# Mutating an antibody Fv against an endospore appendage protein

The target is the endospore appendages core domain-containing protein from Bacillaceae.

Target sequence: MCNSGCNTCCSPAQFFQEKICGNYVGTGTVVQVWSAPAGSYISGTFEIFNPTSNTALATGTVTPSGTITPSPGDSASISLNSPTTSFSINAAAGDTGTFCITLYKRIVA

Starting Fv, with its heavy chain (HC) and light chain (LC) each numbered sequentially: VH: EVQLVESGGGLVQPGGSLRLSCAASGFTSDYYQTHWVRQAPGKGLEWVASIDPEYGSISYADSVKGRFTISADTSKNTAYLQMNSLRAEDTAVYYCARLTVDYDESSGRYKGNVYWGQGTLVTVSS VL: DIQMTQSPSSLSASVGDRVTITCRASQSIYVYLAWYQQKPGKAPKLLIYSATTLASGVPSRFSGSRSGTDFTLTISSLQPEDFATYYCQQRSGKPTFGQGTKVEIK

The predicted pose of the binder on its target:
Amino acid sequence: MCNSGCNTCCSPAQFFQEKICGNYVGTGTVVQVWSAPAGSYISGTFEIFNPTSNTALATGTVTPSGTITPSPGDSASISLNSPTTSFSINAAAGDTGTFCITLYKRIVA
Amino acid sequence: EVQLVESGGGLVQPGGSLRLSCAASGFTSDYYQTHWVRQAPGKGLEWVASIDPEYGSISYADSVKGRFTISADTSKNTAYLQMNSLRAEDTAVYYCARLTVDYDESSGRYKGNVYWGQGTLVTVSS
Amino acid sequence: DIQMTQSPSSLSASVGDRVTITCRASQSIYVYLAWYQQKPGKAPKLLIYSATTLASGVPSRFSGSRSGTDFTLTISSLQPEDFATYYCQQRSGKPTFGQGTKVEIK
Repeated sequence: MCNSGCNTCCSPAQFFQEKICGNYVGTGTVVQVWSAPAGSYISGTFEIFNPTSNTALATGTVTPSGTITPSPGDSASISLNSPTTSFSINAAAGDTGTFCITLYKRIVA
Repeated sequence: EVQLVESGGGLVQPGGSLRLSCAASGFTSDYYQTHWVRQAPGKGLEWVASIDPEYGSISYADSVKGRFTISADTSKNTAYLQMNSLRAEDTAVYYCARLTVDYDESSGRYKGNVYWGQGTLVTVSS
Repeated sequence: DIQMTQSPSSLSASVGDRVTITCRASQSIYVYLAWYQQKPGKAPKLLIYSATTLASGVPSRFSGSRSGTDFTLTISSLQPEDFATYYCQQRSGKPTFGQGTKVEIK
């Protein structure tokens, strides 16, 4: 630790958390619901909530890698400790639900 | 009544360019995507490109990536396919298709559909 | 890309016959499969989406089923208007079509 005789203690690493939630309406085709330039974020958590009223599993895909497939009545999430650039959702046409994305960005001086 | 009308096809030399248009009318869909699908004479269907105007996402088949550009003008309810560096193997009927999801009051559920235009012929030959 | 292997490439059948057409995906596509009918000189027409859901206005003699990566379109009693070419299309990733199955009158 930087406590001994230091005029300026080492501050904790600073980062911003950004949270993006939205609704999805399934189309039976993949829909990219979020994207960002490479290197924008250091890590992220991607979540899908699939209500019991839906007919099939939903599929979430993170670029460059990562897949979640909650069944009706379930939720699923994946946390990635590496830069991510997009999140896509596919769900049966007419199924609806909620997604959330939690992202972290380190402050650079 | 919903309608999709393609235009802009024709004869072009290899290396040439064409711009296809897909004019939509009568649509009130809650959500849709526009797709281009082509069919070479006597052959099966091949997906070419798609655009989702709500999220702005665009996708291309590997065979056309870098040469074709899909775009949309939502104020004119029209999608476009700019085709550059055309090759003989690009000869086909080009269909536009609109994948829709609409609330169906009789079932109480959203339902999907696909609407197609009549197709426009693109011929690439010397 | 996900490959769709459709079989048979053609078949001959009589009015009233039960017809089955199969598509196999090269990897899991979950339920993201559509079936289309195309008559010569016409645009395709959607029959089934989400593997098993009948599109609006499509007769109930058409049905779809799924077992893992194998998908089946069934016509329970073939009618004269059903002579056409049928395509499957996966929509799990970049859409890809099967090669088509031509259904001909015997």

All the structures and outcomes described here are computed predictions, and none has been measured.

## Round 1: HC arginine 109 to tyrosine

For HC arginine 109 to tyrosine, the predicted call is far worse than the starting design. HC Arg109 sits in CDR-H3 and hydrogen bonds to the backbone of target Ser53. With tyrosine there, the Fv cannot be placed reliably on the target, so we have no new contacts to inspect.

Arginine carries hydrogen-bond donors on a long, flexible arm, and a rigid phenol may be unable to reach the same backbone, though that is only an inference. We keep the arginine.

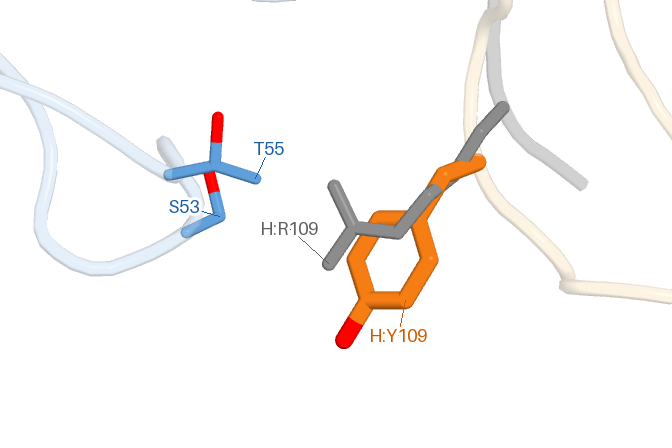
HC arginine 109 to tyrosine, with the old side chain in gray, the new one in orange, and target Ser53 and Thr55 in blue. Only one of the repeated predictions is pictured each time, with dashes for its possible hydrogen bonds; the text follows the consensus of the predictions, so the two can differ.

## Round 2: HC serine 57 to leucine

Introduced into the starting design, HC serine 57 to leucine produces a large loss in predicted binding. The serine, in CDR-H2, only grazes target Gln32, and the leucine variant gives no trustworthy model of the complex.

A residue with so little contact can look free to change, but it may have little room around it. A branched hydrocarbon could crowd this edge of the interface or displace a useful hydroxyl. HC Ser57 stays.

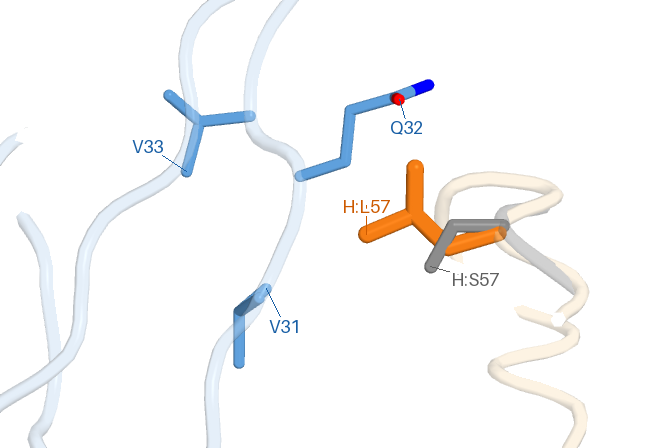
HC serine 57 to leucine, laid onto the earlier design's pose, with target Val31, Gln32 and Val33.

## Round 3: LC valine 31 to isoleucine

Following the mutation of LC valine 31 to isoleucine, the complex is predicted to be more stable. This CDR-L1 valine brushes target Ala56. Isoleucine keeps that light contact and also just reaches target Ala92.

More happens around it. LC Tyr30 gives up target Thr69, settles against target Ala56 and hydrogen bonds to the backbone of target Leu57, while LC Arg91 gains a main-chain hydrogen bond with the backbone of target Val30. The bonds from HC Gln33 to target Thr29 and from LC Tyr32 to the backbone of target Thr59 are lost. My reading is that a slightly longer side chain, still branched at the beta carbon, suits the small alanines and seats the light chain better. LC Ile31 is carried forward.

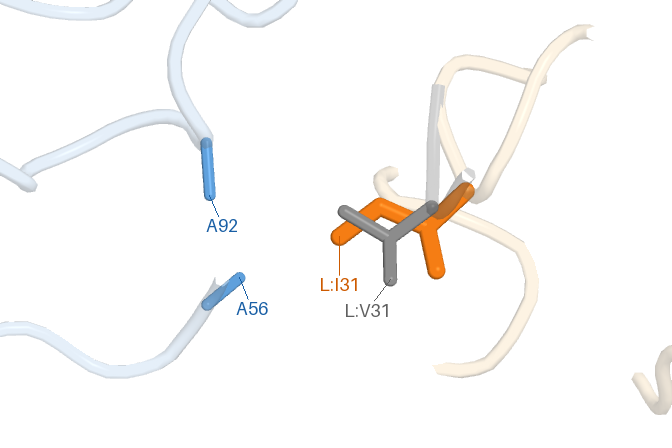
LC valine 31 to isoleucine, with target Ala56 and Ala92.

## Round 4: LC serine 92 to proline

The modelled outcome of LC serine 92 to proline is a severely destabilized complex. The serine, in CDR-L3, makes only glancing contact with target Val30 and Asn90, and the proline variant finds no convincing binding position.

I suspect the main chain. The preceding residue, LC Arg91, uses its backbone to hydrogen bond to those same target residues. Proline removes an amide hydrogen and restricts the local torsion angles, which could pull that stretch out of alignment. We keep the serine.

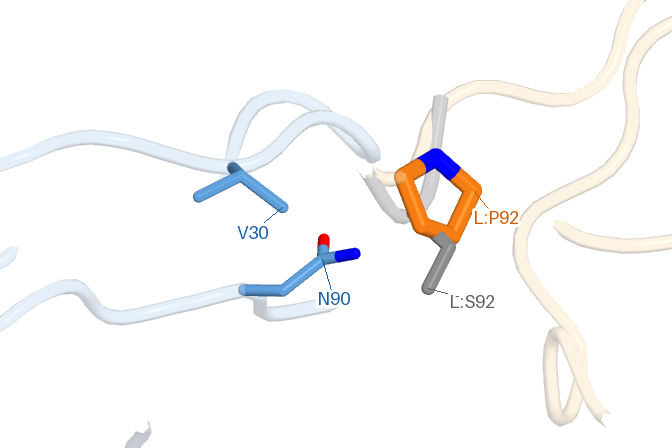
LC serine 92 to proline, with target Val30 and Asn90.

## Round 5: LC isoleucine 31 to leucine

Looking at LC isoleucine 31 to leucine, the verdict on predicted binding is unfavorable. Isoleucine lightly touches both target Ala56 and Ala92, whereas leucine rests more firmly on Ala92 alone.

The side chains are isomers, so the difference presumably lies in shape. Moving the branch away from the backbone may change how CDR-L1 sits, and a closer contact with one alanine does not appear to compensate. LC Ile31 remains.

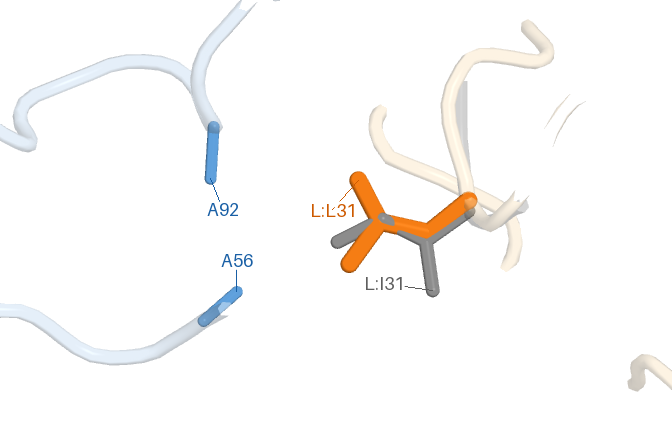
LC isoleucine 31 to leucine, with target Ala56 and Ala92.

## Round 6: HC tyrosine 110 to arginine

For HC tyrosine 110 to arginine, the computed call is better. In the best design so far, this CDR-H3 tyrosine lies against target Gly94, and arginine does the same, so the contacts do not explain the gain.

The aliphatic part of arginine can cover a glycine much as a ring does while leaving its charged tip in water. That may suit the site, but no new hydrogen bond or salt bridge to the target appears. HC Arg110 is carried forward alongside LC Ile31.

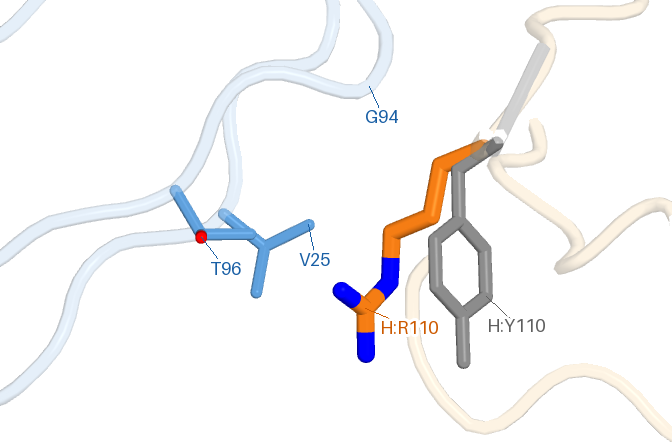
HC tyrosine 110 to arginine, with target Val25, Gly94 and Thr96.

## Round 7: HC glycine 112 to leucine

Introduced into the best design so far, HC glycine 112 to leucine produces no net change in predicted binding. The glycine, in CDR-H3, is only just in reach of target Ala93, and leucine makes a proper nonpolar contact with it.

There is evidently room for a side chain. Perhaps an alanine offers too little surface to matter, or the contact is offset by a cost to the loop's conformation. The mutation is not kept.

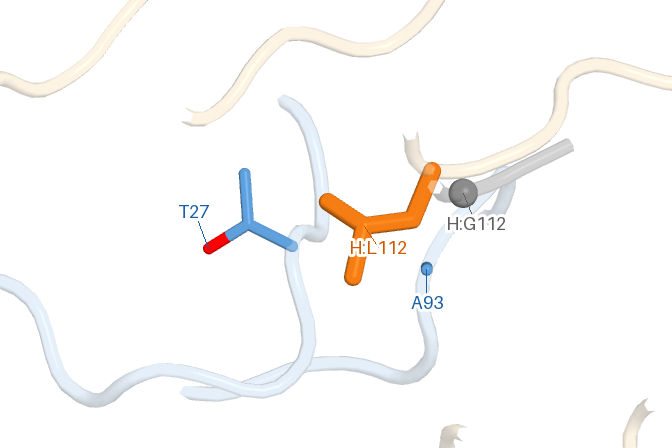
HC glycine 112 to leucine, with target Thr27 and Ala93.

## Round 8: LC tyrosine 32 to lysine

Following the change of LC tyrosine 32 to lysine, the modelled complex is far less stable. This CDR-L1 tyrosine lies against target Gly28, Asn90 and Ala91, and hydrogen bonds to target Thr59 and the backbone of target Asn90. With lysine, the arrangement of the complex becomes too uncertain to interpret.

Lysine has length and a polar tip, but it lacks a flat face, and it would bring a charge among uncharged residues. Either could account for the loss. LC Tyr32 stays.

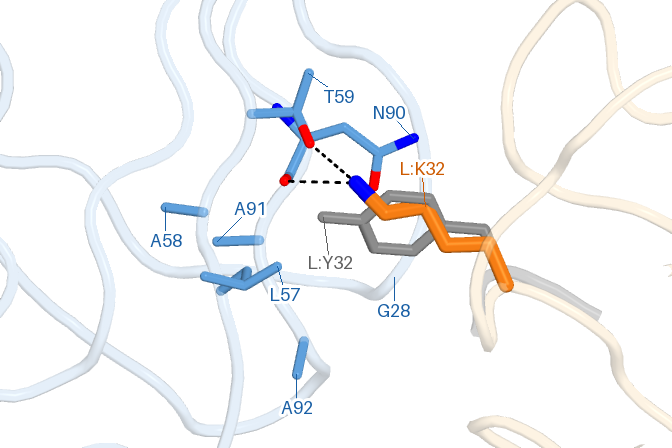
LC tyrosine 32 to lysine, with target residues including Gly28, Thr59, Asn90 and Ala91.

## Round 9: LC serine 92 to alanine

The predicted outcome of LC serine 92 to alanine is an essentially unchanged complex. Alanine skims target Val30 and Asn90 just as serine does.

The hydroxyl therefore seems dispensable, which supports the idea that the trouble with proline comes from its ring and backbone geometry. With nothing gained, the design retains serine.

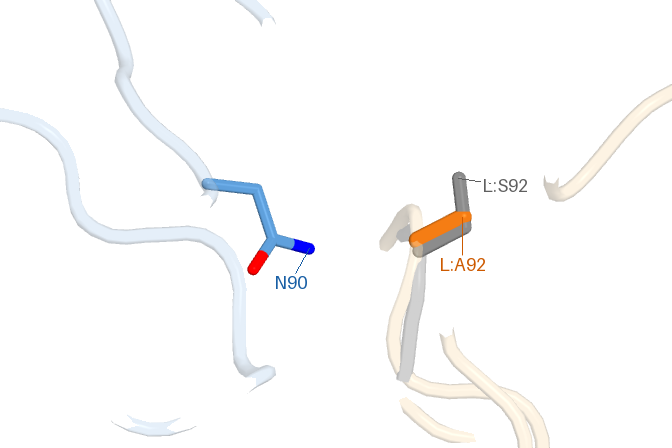
LC serine 92 to alanine, with target Asn90.

## Round 10: LC tyrosine 32 to leucine

For LC tyrosine 32 to leucine, the verdict on computed binding is strongly unfavorable. As with lysine, no dependable bound structure emerges. Leucine cannot supply the tyrosine's side-chain hydrogen bonding around target Thr59 and Asn90, and it offers less surface to target Gly28 and Ala91.

Since a neutral replacement also fares badly, charge alone is unlikely to be the problem at this position. The site seems to need the combination of a broad ring and a polar tip, and we keep the tyrosine.

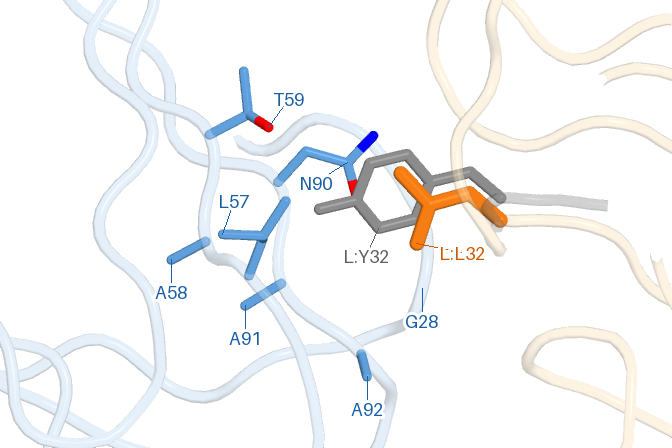
LC tyrosine 32 to leucine, with target residues including Gly28, Thr59, Asn90 and Ala91.

## Round 11: HC aspartate 52 to phenylalanine

On HC aspartate 52 to phenylalanine, the predicted call is no real difference. Both residues sit against target Val31 from CDR-H2, but with phenylalanine the nearby HC Tyr55 loses its contact with target Phe99.

You might expect a valine to prefer an aromatic neighbor to a carboxylate. If it does, the disturbance at HC Tyr55 may cancel the benefit. HC Asp52 is retained.

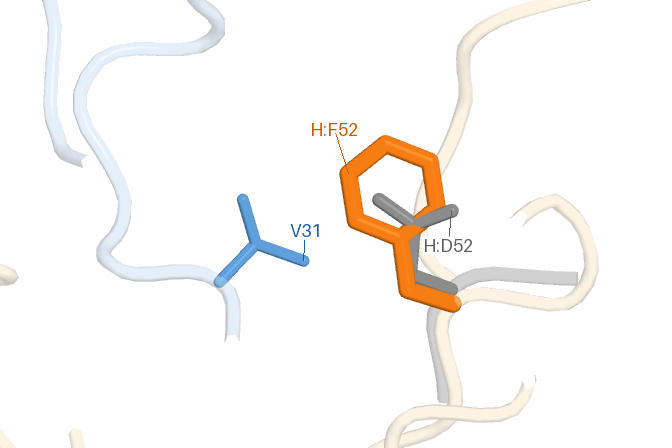
HC aspartate 52 to phenylalanine, with target Val31.

## Round 12: LC tyrosine 30 to threonine

Introduced into the best design so far, LC tyrosine 30 to threonine produces a loss in predicted binding. The CDR-L1 tyrosine covers target Ala56 and Leu57 and hydrogen bonds to the backbone of that leucine. Threonine keeps only the packing against Leu57.

LC Ile31 closes in on target Ala56, but across the interface HC Asp52 loses target Val31 and HC Tyr55 loses target Phe99. Those distant changes suggest that shortening this side chain shifts the seating of the whole Fv. The tyrosine stays.

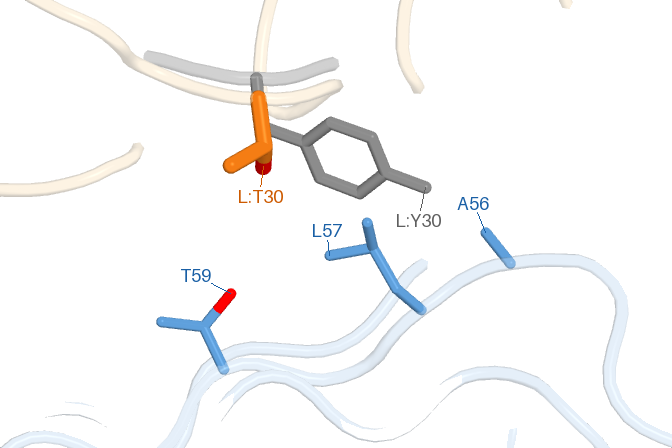
LC tyrosine 30 to threonine, with target Ala56, Leu57 and Thr59.

## Round 13: LC tyrosine 30 to leucine

Following the mutation of LC tyrosine 30 to leucine, the complex is expected to be less stable. Leucine contacts target Leu57 and Thr59, giving up target Ala56 and the hydrogen bond to the Leu57 backbone. Nearby, LC Tyr32 regains its bond to the backbone of target Thr59 but comes away from target Gly28.

Threonine and leucine both still touch target Leu57, and both do worse. I infer that tyrosine's advantage lies in what they both lose, the backbone hydrogen bond and its own contact with Ala56. We keep LC Tyr30.

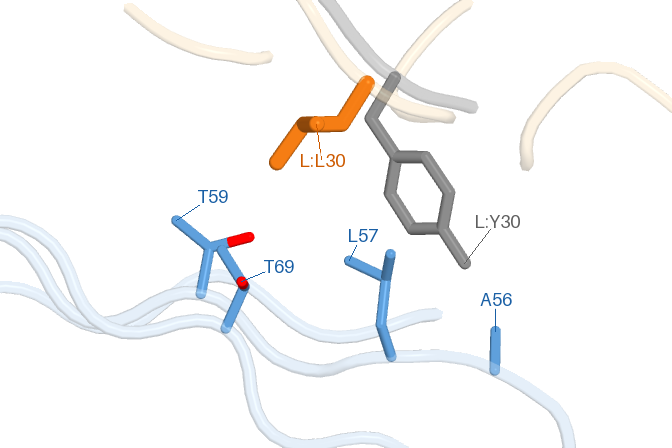
LC tyrosine 30 to leucine, with target Ala56, Leu57, Thr59 and Thr69.

## Round 14: LC serine 92 to arginine

The computed outcome of LC serine 92 to arginine is a destabilized complex. Locally it looks attractive: where serine hardly engages the target, arginine hydrogen bonds to target Thr61 and Asn90 and adds a bond from its own backbone to Asn90.

The heavy chain, however, loses contacts. HC Gln33 no longer bonds to target Thr27, HC Asp52 leaves target Val31, and HC Ser57 loses a bond it has been making to the backbone of target Gln32. Accommodating the long side chain may tilt the Fv away from these residues, so new hydrogen bonds have to be weighed against the whole interface. Serine remains.

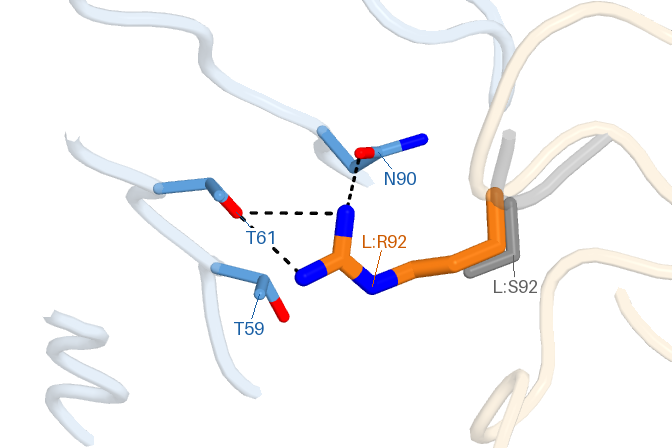
LC serine 92 to arginine, with target Thr59, Thr61 and Asn90.

## Round 15: LC arginine 91 to alanine

Looking at LC arginine 91 to alanine, the verdict on predicted binding is neutral. This CDR-L3 arginine lies along target Gly28 and Thr29, while its main chain hydrogen bonds to target Asn90 and the backbone of target Val30. Alanine preserves those bonds and the Thr29 contact but loses Gly28, and HC Gln33 gains packing against target Thr27.

Removing most of a large side chain at no apparent cost suggests that the backbone does the useful work here. The mutation is not adopted.

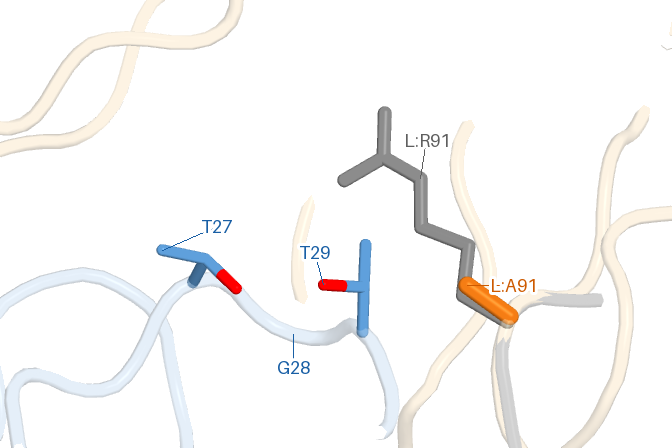
LC arginine 91 to alanine, with target Thr27, Gly28 and Thr29.

## Round 16: LC arginine 91 to glycine

For LC arginine 91 to glycine, the predicted call is better. Glycine gives up the packing against target Gly28 and Thr29, and HC Val101 loses touch with target Thr27, but the main-chain bonds to target Val30 and Asn90 survive.

The contacts alone do not explain an improvement. Because alanine is neutral, simply removing arginine's charge and length is probably not enough. Glycine may allow a more comfortable backbone geometry for those bonds, or even a methyl may be a little crowded beside the target loop. LC Gly91 is kept.

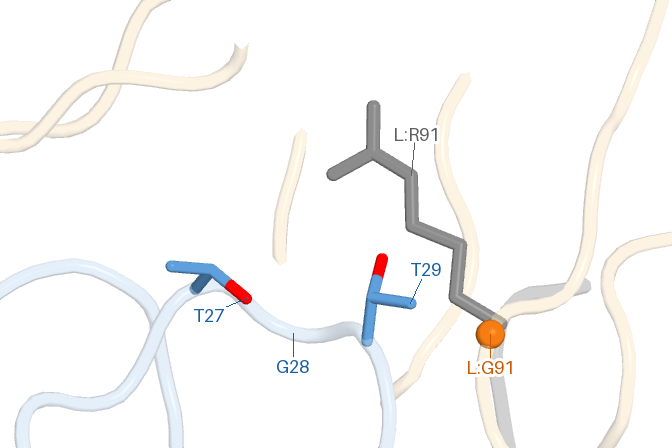
LC arginine 91 to glycine, with target Thr27, Gly28 and Thr29.

## The final design and what the target wants

The best design overall combines LC valine 31 to isoleucine, HC tyrosine 110 to arginine and LC arginine 91 to glycine. It is predicted to bind far better than the starting design, and its interface is modelled with confidence.

Final sequence: VH: EVQLVESGGGLVQPGGSLRLSCAASGFTSDYYQTHWVRQAPGKGLEWVASIDPEYGSISYADSVKGRFTISADTSKNTAYLQMNSLRAEDTAVYYCARLTVDYDESSGRRKGNVYWGQGTLVTVSS VL: DIQMTQSPSSLSASVGDRVTITCRASQSIYIYLAWYQQKPGKAPKLLIYSATTLASGVPSRFSGSRSGTDFTLTISSLQPEDFATYYCQQGSGKPTFGQGTKVEIK

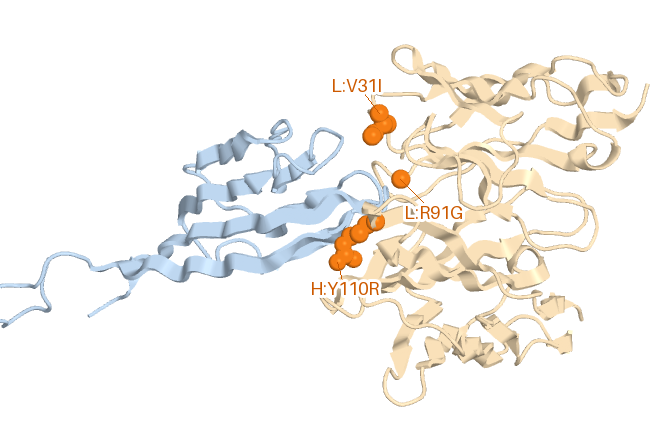
The whole final complex, with the target in pale blue, the binder in pale orange, and side chains that differ from the start as orange spheres.

This site is made of uncharged, mostly small residues and accessible backbone, and the predictions favor a binder that fits it closely and hydrogen bonds to its main chain. In CDR-L1, that means tyrosine at LC 30 against target Ala56 and Leu57, and above all tyrosine at LC 32 among target Gly28, Thr59, Asn90 and Ala91. Between them, at LC 31, isoleucine is preferred to valine or leucine. In CDR-L3 the predictions favor small residues: glycine at LC 91, whose backbone engages target Val30 and Asn90, and serine or alanine at LC 92.

On the heavy chain, they favor arginine over tyrosine at both 109 and 110, and serine over leucine at 57, although of these only HC Arg110 makes a clear contact in the final model. HC Tyr31, Gln33 and Val101 cover target Val25 and Thr27. HC Tyr55 lies against target Val31, Val33 and Phe99 and bonds to the backbone of target Asn23, while framework LC Tyr49 meets target Ala93. These supporting positions are not mutated, so their preferences remain unknown.

The predictions argue against replacing the CDR-L1 tyrosines with nonaromatic residues, and against proline or arginine at LC 92. They give no reward for extra hydrophobic bulk at HC 52 or HC 112, and they disfavor local contacts gained at the expense of the other chain's hold on the target.